The target was a bacterial ArsR family transcriptional regulator: MIEKVIQALSEPKRREILQLVYEKELTSSSIASNFEISAPAISQHLKVLEGAGLVIVRKEGTKRYYGFKKEGFAELKQFIDHF

The starting antibody Fv, numbered sequentially along each chain, was: VH: QVQLQQSGADLVRPGASVKLSCTASGFTITDGPIHWVKQRPEQGLEWIGRIEPKNGDTKYAPKFQDKATLTADTSSNTAYLQLSSLTSEDTAVYYCGRLSPYPSWGQGTTLTVSS VL: DIVMTQSQKLMSTSVGDRVSITCKASQIVDDAVAWYQQKPGQSPKPLIYLASLRQTGVPDRFTGSGSGTDFTLTINNVQSDDLADYFCLQKAQLPYTFGAGTKLELK

Structure prediction before any mutation:
């Protein structure tokens, strides 16, 4: 639903996280290290992004890797292209 | 354009204190942590610590805990490194910088501690 | 403290060569490694972050690789402008620590 996507994108940090995981699949700890913010703060941002369908999670052993999910932007793209 | 302009070279005597400055332009220092790094030819680069200017929170490398004090003045967009009880081991180039996600380093300040 | 070891202190090369500079962490740092270039009298210039991502404006002949503890900066088609000191930085935990550096010079 486009509402969740718009809300997820309203926060600048979440947009920066999306750009980063577009370039490389990363663990939450590597994302936190890159932005120099706390692990709970990154976890909360990633939860919002995942709930909006904008990131995909791939498990490898005990690690969770976050990547960009292009399919999550489909409704927003359709909305923009309509104009 | 993002820039960090550091104070000029300084010559000080052993036992004194010095306060080095680092002024940002093109961004506000409250956007993220400001880091300080010491460089000597034989010892390489050493991370001194960082300050979060929005709230004044600091973290120091243990080696610098009793040597360095980091402060910031958000009204002047300037971060400071104070070094106390100076010795010849404090002779170095000192850099301020942002390390990530948008790295930017100042030009460095040469500090010479000499009698 | 995490020790970052660059076992090569000096490397001699020729223009057009491919050179690889290594950096090893004393414990796992995942991808939290950056690479810097420094020329005499200049501040460090960022090249690579998160082990493999190039900073904006860095030529694609600079590539970073590795994860965990073993990291490599590779310079393809070395140019005379690439002669500098190169060092790694870990940002996995405080205190942040640098490698001692590798000087790249012409034969």
């Amino acid at each position: 639903m486009i509402e969740k996507v718009i809300q997820a994108l309203s926060e600048p940090k979440r947009r920066e996280i999306l750009q980063l995981v577009y370039e490389k699949e990363l663990t939450s700890s590597s994302i936190a290290s890159n932005f120099e913010i706390s692990a709970p703060a990154i976890s909360q941002h990633l939860k919002v992004l995942e709930g909006a369908g904008l990131v995909i999670v791939r498990k490898e052993g005990t690690k969770r890797y976050y990547g960009f999910k292009k399919e999550g932007f489909a409704e927003l793209k359709q909305f923009i292209d309509h104009f | 354009q993002v820039q960090l302009q550091q104070s000029g070279a300084d010559l000080v005597r052993p036992g004194a204190s010095v306060k080095l400055s680092c002024t940002a332009s093109g961004f506000t220092i409250t956007d993220g942590p400001i880091h300080w790094v010491k460089q000597r030819p034989e010892q390489g680069l050493e991370w001194i610590g960082r300050i979060e200017p929005k709230n004044g929170d600091t973290k120091y490398a243990p080696k610098f805990q009793d040597k360095a004090t980091l402060t910031a003045d958000t009204s002047s967009n300037t971060a400071y490194l104070q070094l106390s009880s100076l010795t010849s081991e404090d002779t170095a180039v000192y850099y301020c910088g942002r390390l990530s996600p948008y790295p930017s380093w100042g030009q460095g300040t040469t500090l010479t501690v000499s009698s | 403290d995490i020790v970052m070891t660059q076992s090569q202190k000096l490397m001699s090369t020729s223009v057009g060569d491919r050179v690889s500079i290594t950096c090893k962490a004393s414990q796992i740092v995942d991808d939290a490694v950056a690479w810097y270039q420094q020329k005499p009298g200049q501040s460090p210039k960022p090249l690579i972050y998160l082990a493999s991502l190039r900073q904006t404006g860095v030529p694609d002949r600079f590539t970073g690789s590795g994860s965990g503890t073993d990291f490599t900066l590779t310079i393809n088609n070395v140019q005379s402008d690439d002669l500098a000191d190169y060092f790694c930085l870990q940002k996995a935990q405080l205190p942040y620590t640098f490698g001692a550096g590798t000087k790249l010079e012409l034969k």

All structures and changes in binding described here were predicted, and none was measured.

The first design carried VL L50S/A51Y in CDR-L2. VL L50 had packed against target L20, L26, S30 and N34, with its backbone hydrogen-bonded to K24, which VL A51 only grazed. The pair ranked far lower than the start, and no reliable binding pose emerged. Serine probably left the leucine's niche unfilled, though the bulky tyrosine may also have interfered.

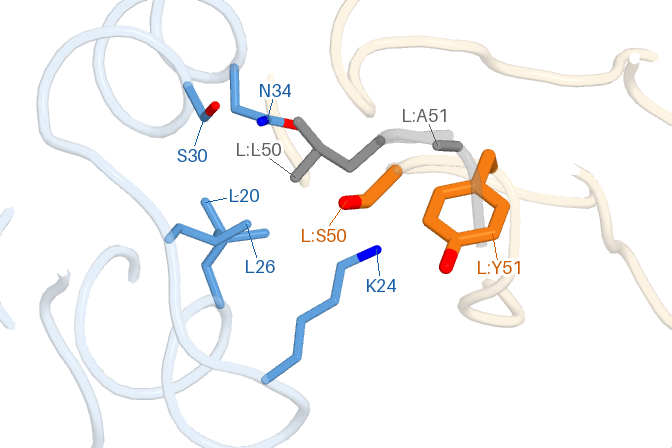
VL L50S/A51Y near target L20, K24, L26, S30 and N34, with old side chains gray, new ones orange and target residues blue. In every panel, a dashed line is a polar contact in that particular model; only those that persist from model to model count as bonds in the text.

Next, VH L99E was combined with VL L53F. VH L99 had brushed target E36, and VL L53 had rested on E23 and K24. This design also scored far below the start and could not be placed with confidence. Glutamate may have repelled E36, or the aromatic ring may have fitted poorly.

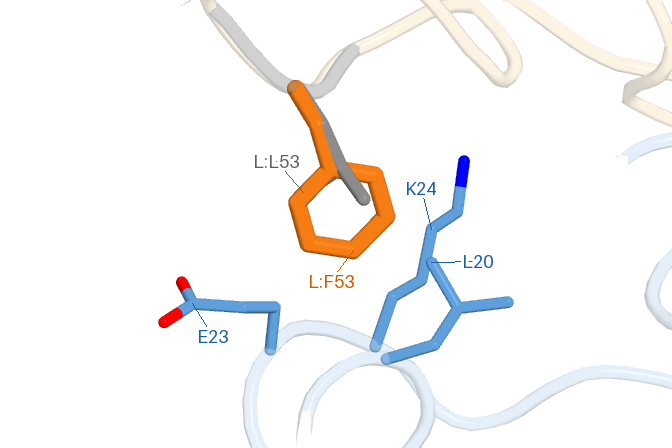
VL L53F overlaid on the earlier pose, beside target L20, E23 and K24.

VH S100L/VL A51E replaced a CDR-H3 serine that hydrogen-bonded to the target N34 backbone, along with the alanine beside K24. The modelled interaction got weaker. VL E51 formed a salt bridge with K24, but VH L100 only skimmed N34 and E36, and VL D30 lost its hydrogen bond to target S29. The new bridge apparently did not offset those losses.

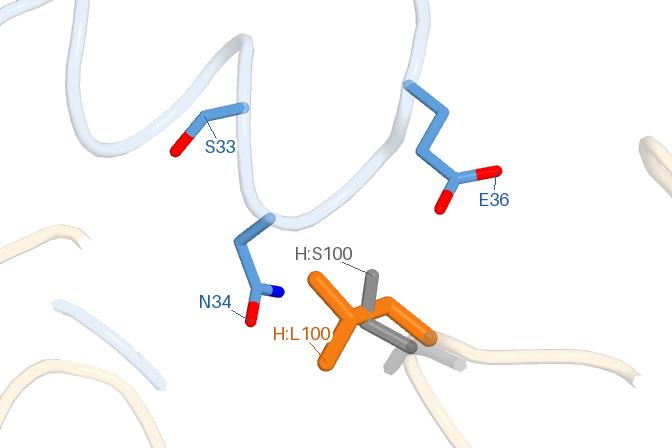
VH S100L with target S33, N34 and E36.

VL L53D, on its own, changed the leucine lying against target E23 and K24. It underperformed badly in silico, yielding no dependable pose. Aspartate likely gave up nonpolar packing along those long side chains while bringing negative charge close to E23.

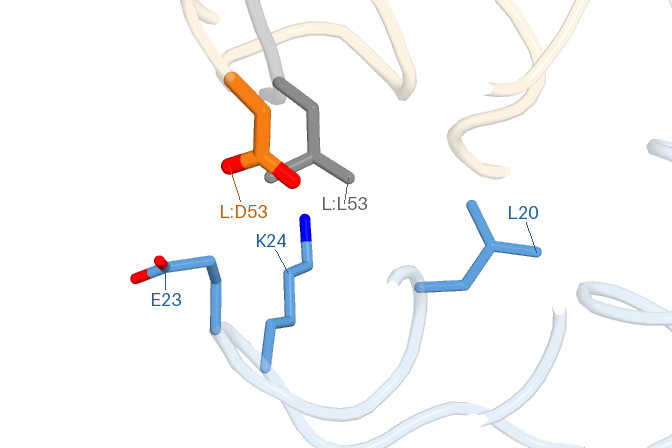
VL L53D with target L20, E23 and K24.

VL D31Q/K91R altered two charged residues. In CDR-L1, D31 had formed a salt bridge with target K24 and packed on L26; in CDR-L3, K91 had paired with target E36. This ranked higher and became the working design. VL Q31 hydrogen-bonded to target S30 and the backbone of E25 and T27, and packed against L26 and S30. VL R91 kept the E36 bridge and also reached the S33 backbone, while VL D30 gained a bond to T27. The richer polar network plausibly helped, but neither replacement could be credited alone.

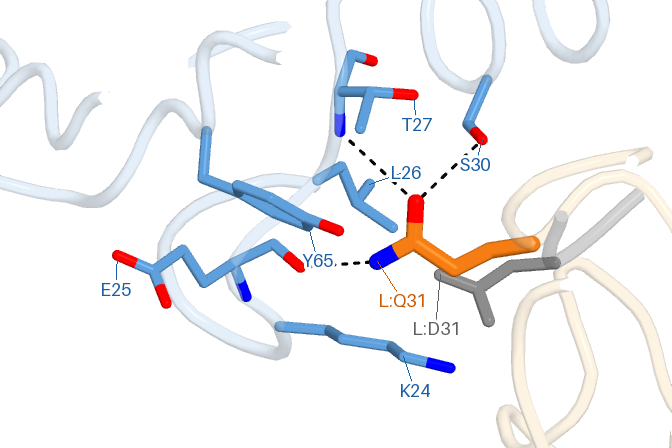
VL D31Q with target K24, E25, L26, T27, S30 and Y65.

VL S52G removed a side chain at a position hydrogen-bonded to target K24. It scored about level with the working design and was not kept. Glycine made no lasting contact, and both the VL L50 bond to K24 and the VH P101 packing on target F35 disappeared, so these interactions seemed dispensable.

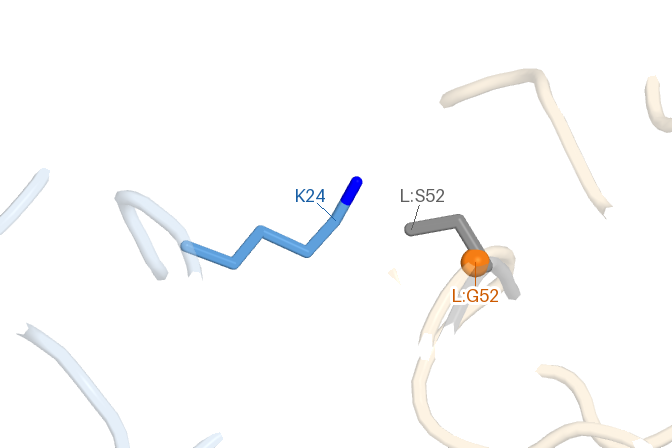
VL S52G with target K24.

VH P101V exchanged the CDR-H3 proline that sat against target F35. The modelled interaction became much weaker, with no trustworthy pose. Since valine is similarly sized and nonpolar, the proline's hold on the loop backbone may have been what mattered.

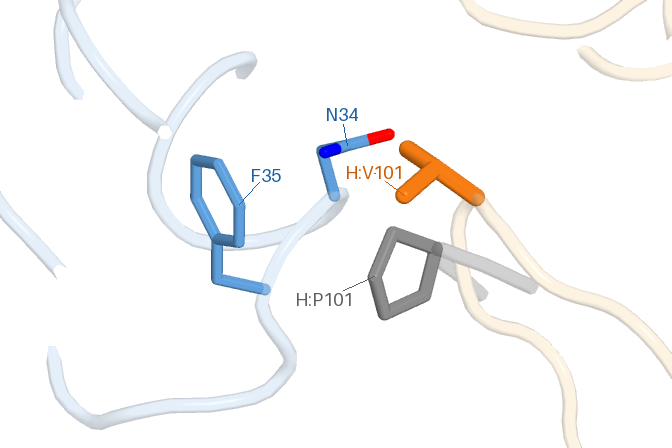
VH P101V overlaid on the earlier pose, beside target N34 and F35.

Its neighbor was changed in VH Y102P, where the tyrosine had no persistent target contact. This replacement was expected to help and entered the working design. The proline made no steady contact either. Elsewhere, the VL R91 backbone gained a hydrogen bond to target S33, while VH S100 and P101 stopped packing on N34 and F35, respectively. The contacts did not explain the gain; a stiffer CDR-H3 was one possibility.

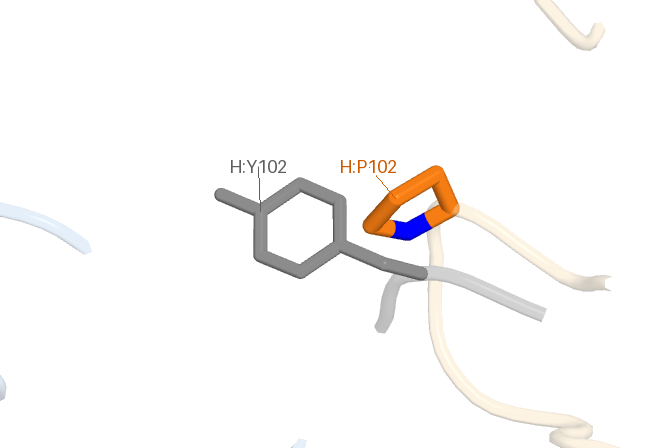
VH Y102P, with no target residue close enough to be drawn.

VH G32R/VL A92L enlarged a CDR-H1 glycine with no steady contact and a CDR-L3 alanine that just reached target S33. The pair outperformed the working design in silico and took its place. VL L92 packed on target S29, whereas VH R32 found no stable partner. VH S100 moved from the N34 backbone to E36, VH P101 settled against N34, and VL D30 lost its bond to S29. The leucine's added packing was a plausible cause, though an indirect effect of the arginine remained possible.

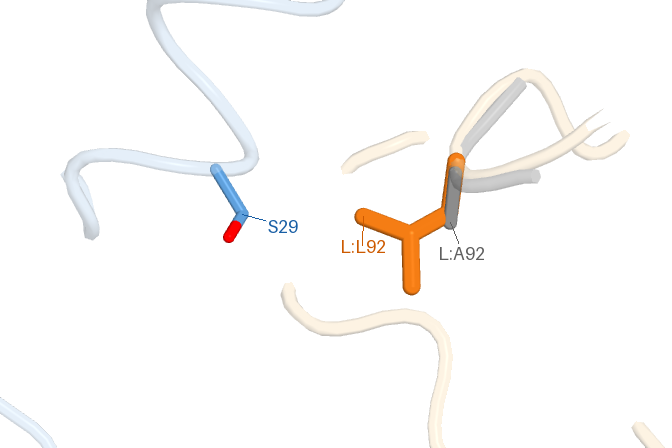
VL A92L with target S29.

VH P101F/VL L50F put aromatic rings in place of the proline now touching target N34 and the leucine nestled among L20, L26, S30 and N34. The design ranked far lower. The pose shifted: VH F101 spread over target Q19, L20, N34 and F35, and VH D31 and R32 formed salt bridges with K13 and E16. However, VL F50 retained only L26 and S30, VH S100 lost its bond to E36, and VL D30 left T27. The rings seemed to buy new contacts at the cost of the original fit.

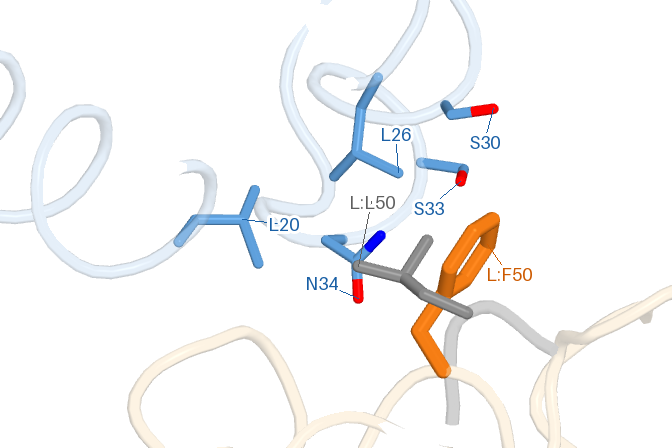
VL L50F with target L20, L26, S30, S33 and N34.

VH S100K/P101V changed the serine bonded to target E36 and the proline against N34. This was expected to hurt considerably. Both new side chains made only glancing contact, the lysine formed no salt bridge with E36, and VL R91 lost its backbone bond to S33. Given the earlier result for valine alone, losing the proline may have been enough.

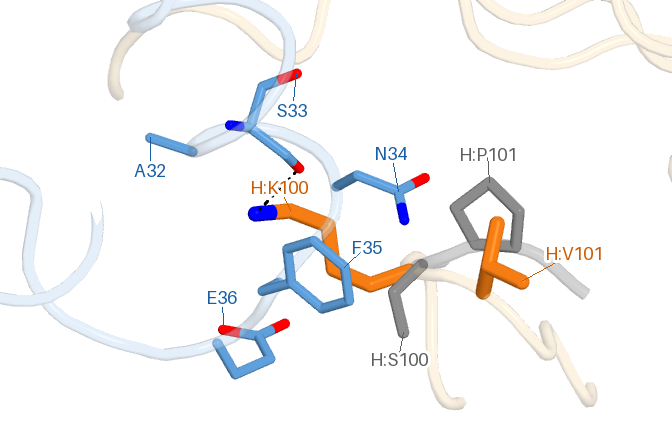
VH S100K/P101V with target A32, S33, N34, F35 and E36.

VL Q31D restored the original aspartate, replacing a glutamine that contacted target E25, L26, T27, S30 and Y65. The ranking was essentially unchanged, and glutamine stayed. Aspartate regained the K24 salt bridge while keeping the L26 packing and a backbone bond to S30. The two arrangements appeared interchangeable here, hinting that VL K91R had mattered more in the earlier pair.

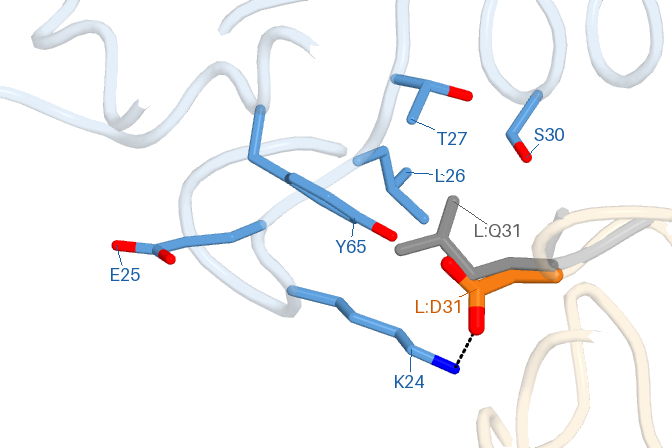
VL Q31D with target K24, E25, L26, T27, S30 and Y65.

VH S100N/VL L50D replaced the serine at target E36 and the leucine against L20, L26, S30 and N34. It scored far below the working design, and no convincing complex was obtained. Placing a carboxylate against the target's leucines was probably costly, although the asparagine's share was unknown.

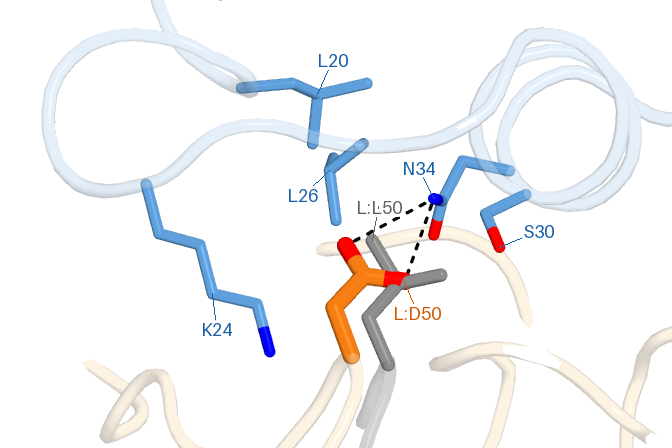
VL L50D with target L20, K24, L26, S30 and N34.

VL L50E/A51Y revisited that same leucine and the alanine grazing target K24. Predicted binding weakened sharply. VL E50 still packed on L26, S30 and N34 but lost L20 and the backbone bond to K24. VL Y51 leaned on K24, VL S52 lost its bond there, and VL Q31 gained one to T27. Glutamate likely suited this partly nonpolar niche poorly, but tyrosine had featured in the first design too and could have contributed.

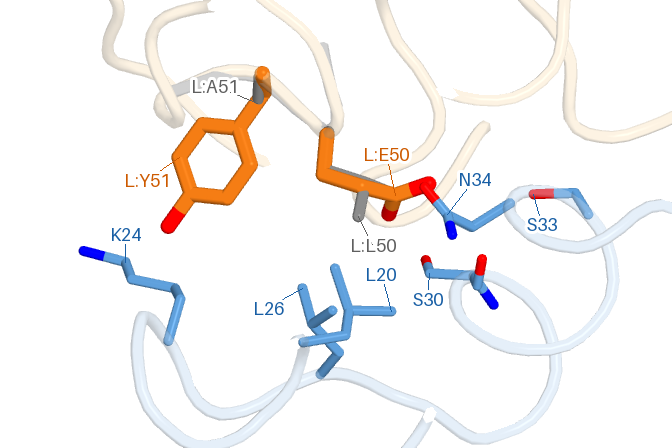
VL L50E/A51Y with target L20, K24, L26, S30, S33 and N34.

VL Q31H/S52Q changed the glutamine bonded to target E25, T27 and S30 and the serine bonded to K24. The pair underperformed by a wide margin in silico. VL H31 packed on K24 and L26, keeping only its backbone bond to S30. VL Q52 bonded to and packed on K24, while VL L50 lost its bond there. Histidine supplied neither glutamine's network nor aspartate's salt bridge, and the two larger residues may have crowded K24.

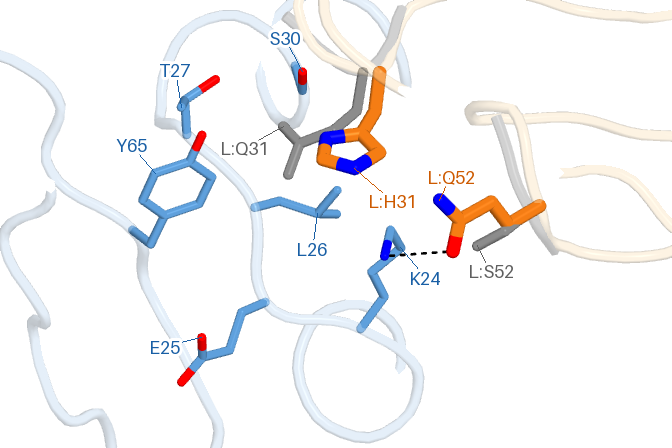
VL Q31H/S52Q with target K24, E25, L26, T27, S30 and Y65.

The best design overall carried VH G32R/Y102P and VL D31Q/K91R/A92L. It ranked far higher than the start and had a confidently modelled interface: VH: QVQLQQSGADLVRPGASVKLSCTASGFTITDRPIHWVKQRPEQGLEWIGRIEPKNGDTKYAPKFQDKATLTADTSSNTAYLQLSSLTSEDTAVYYCGRLSPPPSWGQGTTLTVSS VL: DIVMTQSQKLMSTSVGDRVSITCKASQIVDQAVAWYQQKPGQSPKPLIYLASLRQTGVPDRFTGSGSGTDFTLTINNVQSDDLADYFCLQRLQLPYTFGAGTKLELK

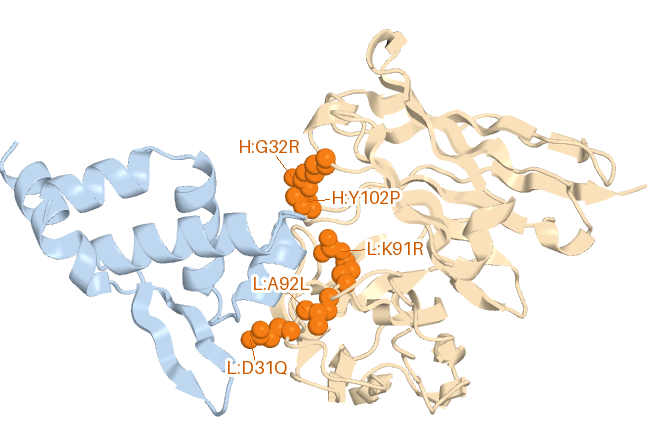
The final complex, with the target pale blue, the binder pale orange and side chains differing from the start as orange spheres.

The predictions favored a binder with leucine at VL 50, against target L20, L26, S30 and N34, and at VL 53, against E23 and K24. They favored polar partners around target E36, namely VH H35, a small serine at VH 100 and arginine at VL 91, with VH P33 packing alongside. Glutamine or aspartate served at VL 31, next to VL D30 pairing with target K63. Prolines were preferred at VH 101 and 102, and leucine at VL 92 covered target S29, though its benefit was never isolated. The side chain at VL 52 appeared optional. The clearest things to avoid were aspartate at VL 53 and valine at VH 101. On the evidence of paired replacements, the predictions also disfavored polar, acidic or aromatic residues at VL 50 and larger side chains at VH 100 or VL 51.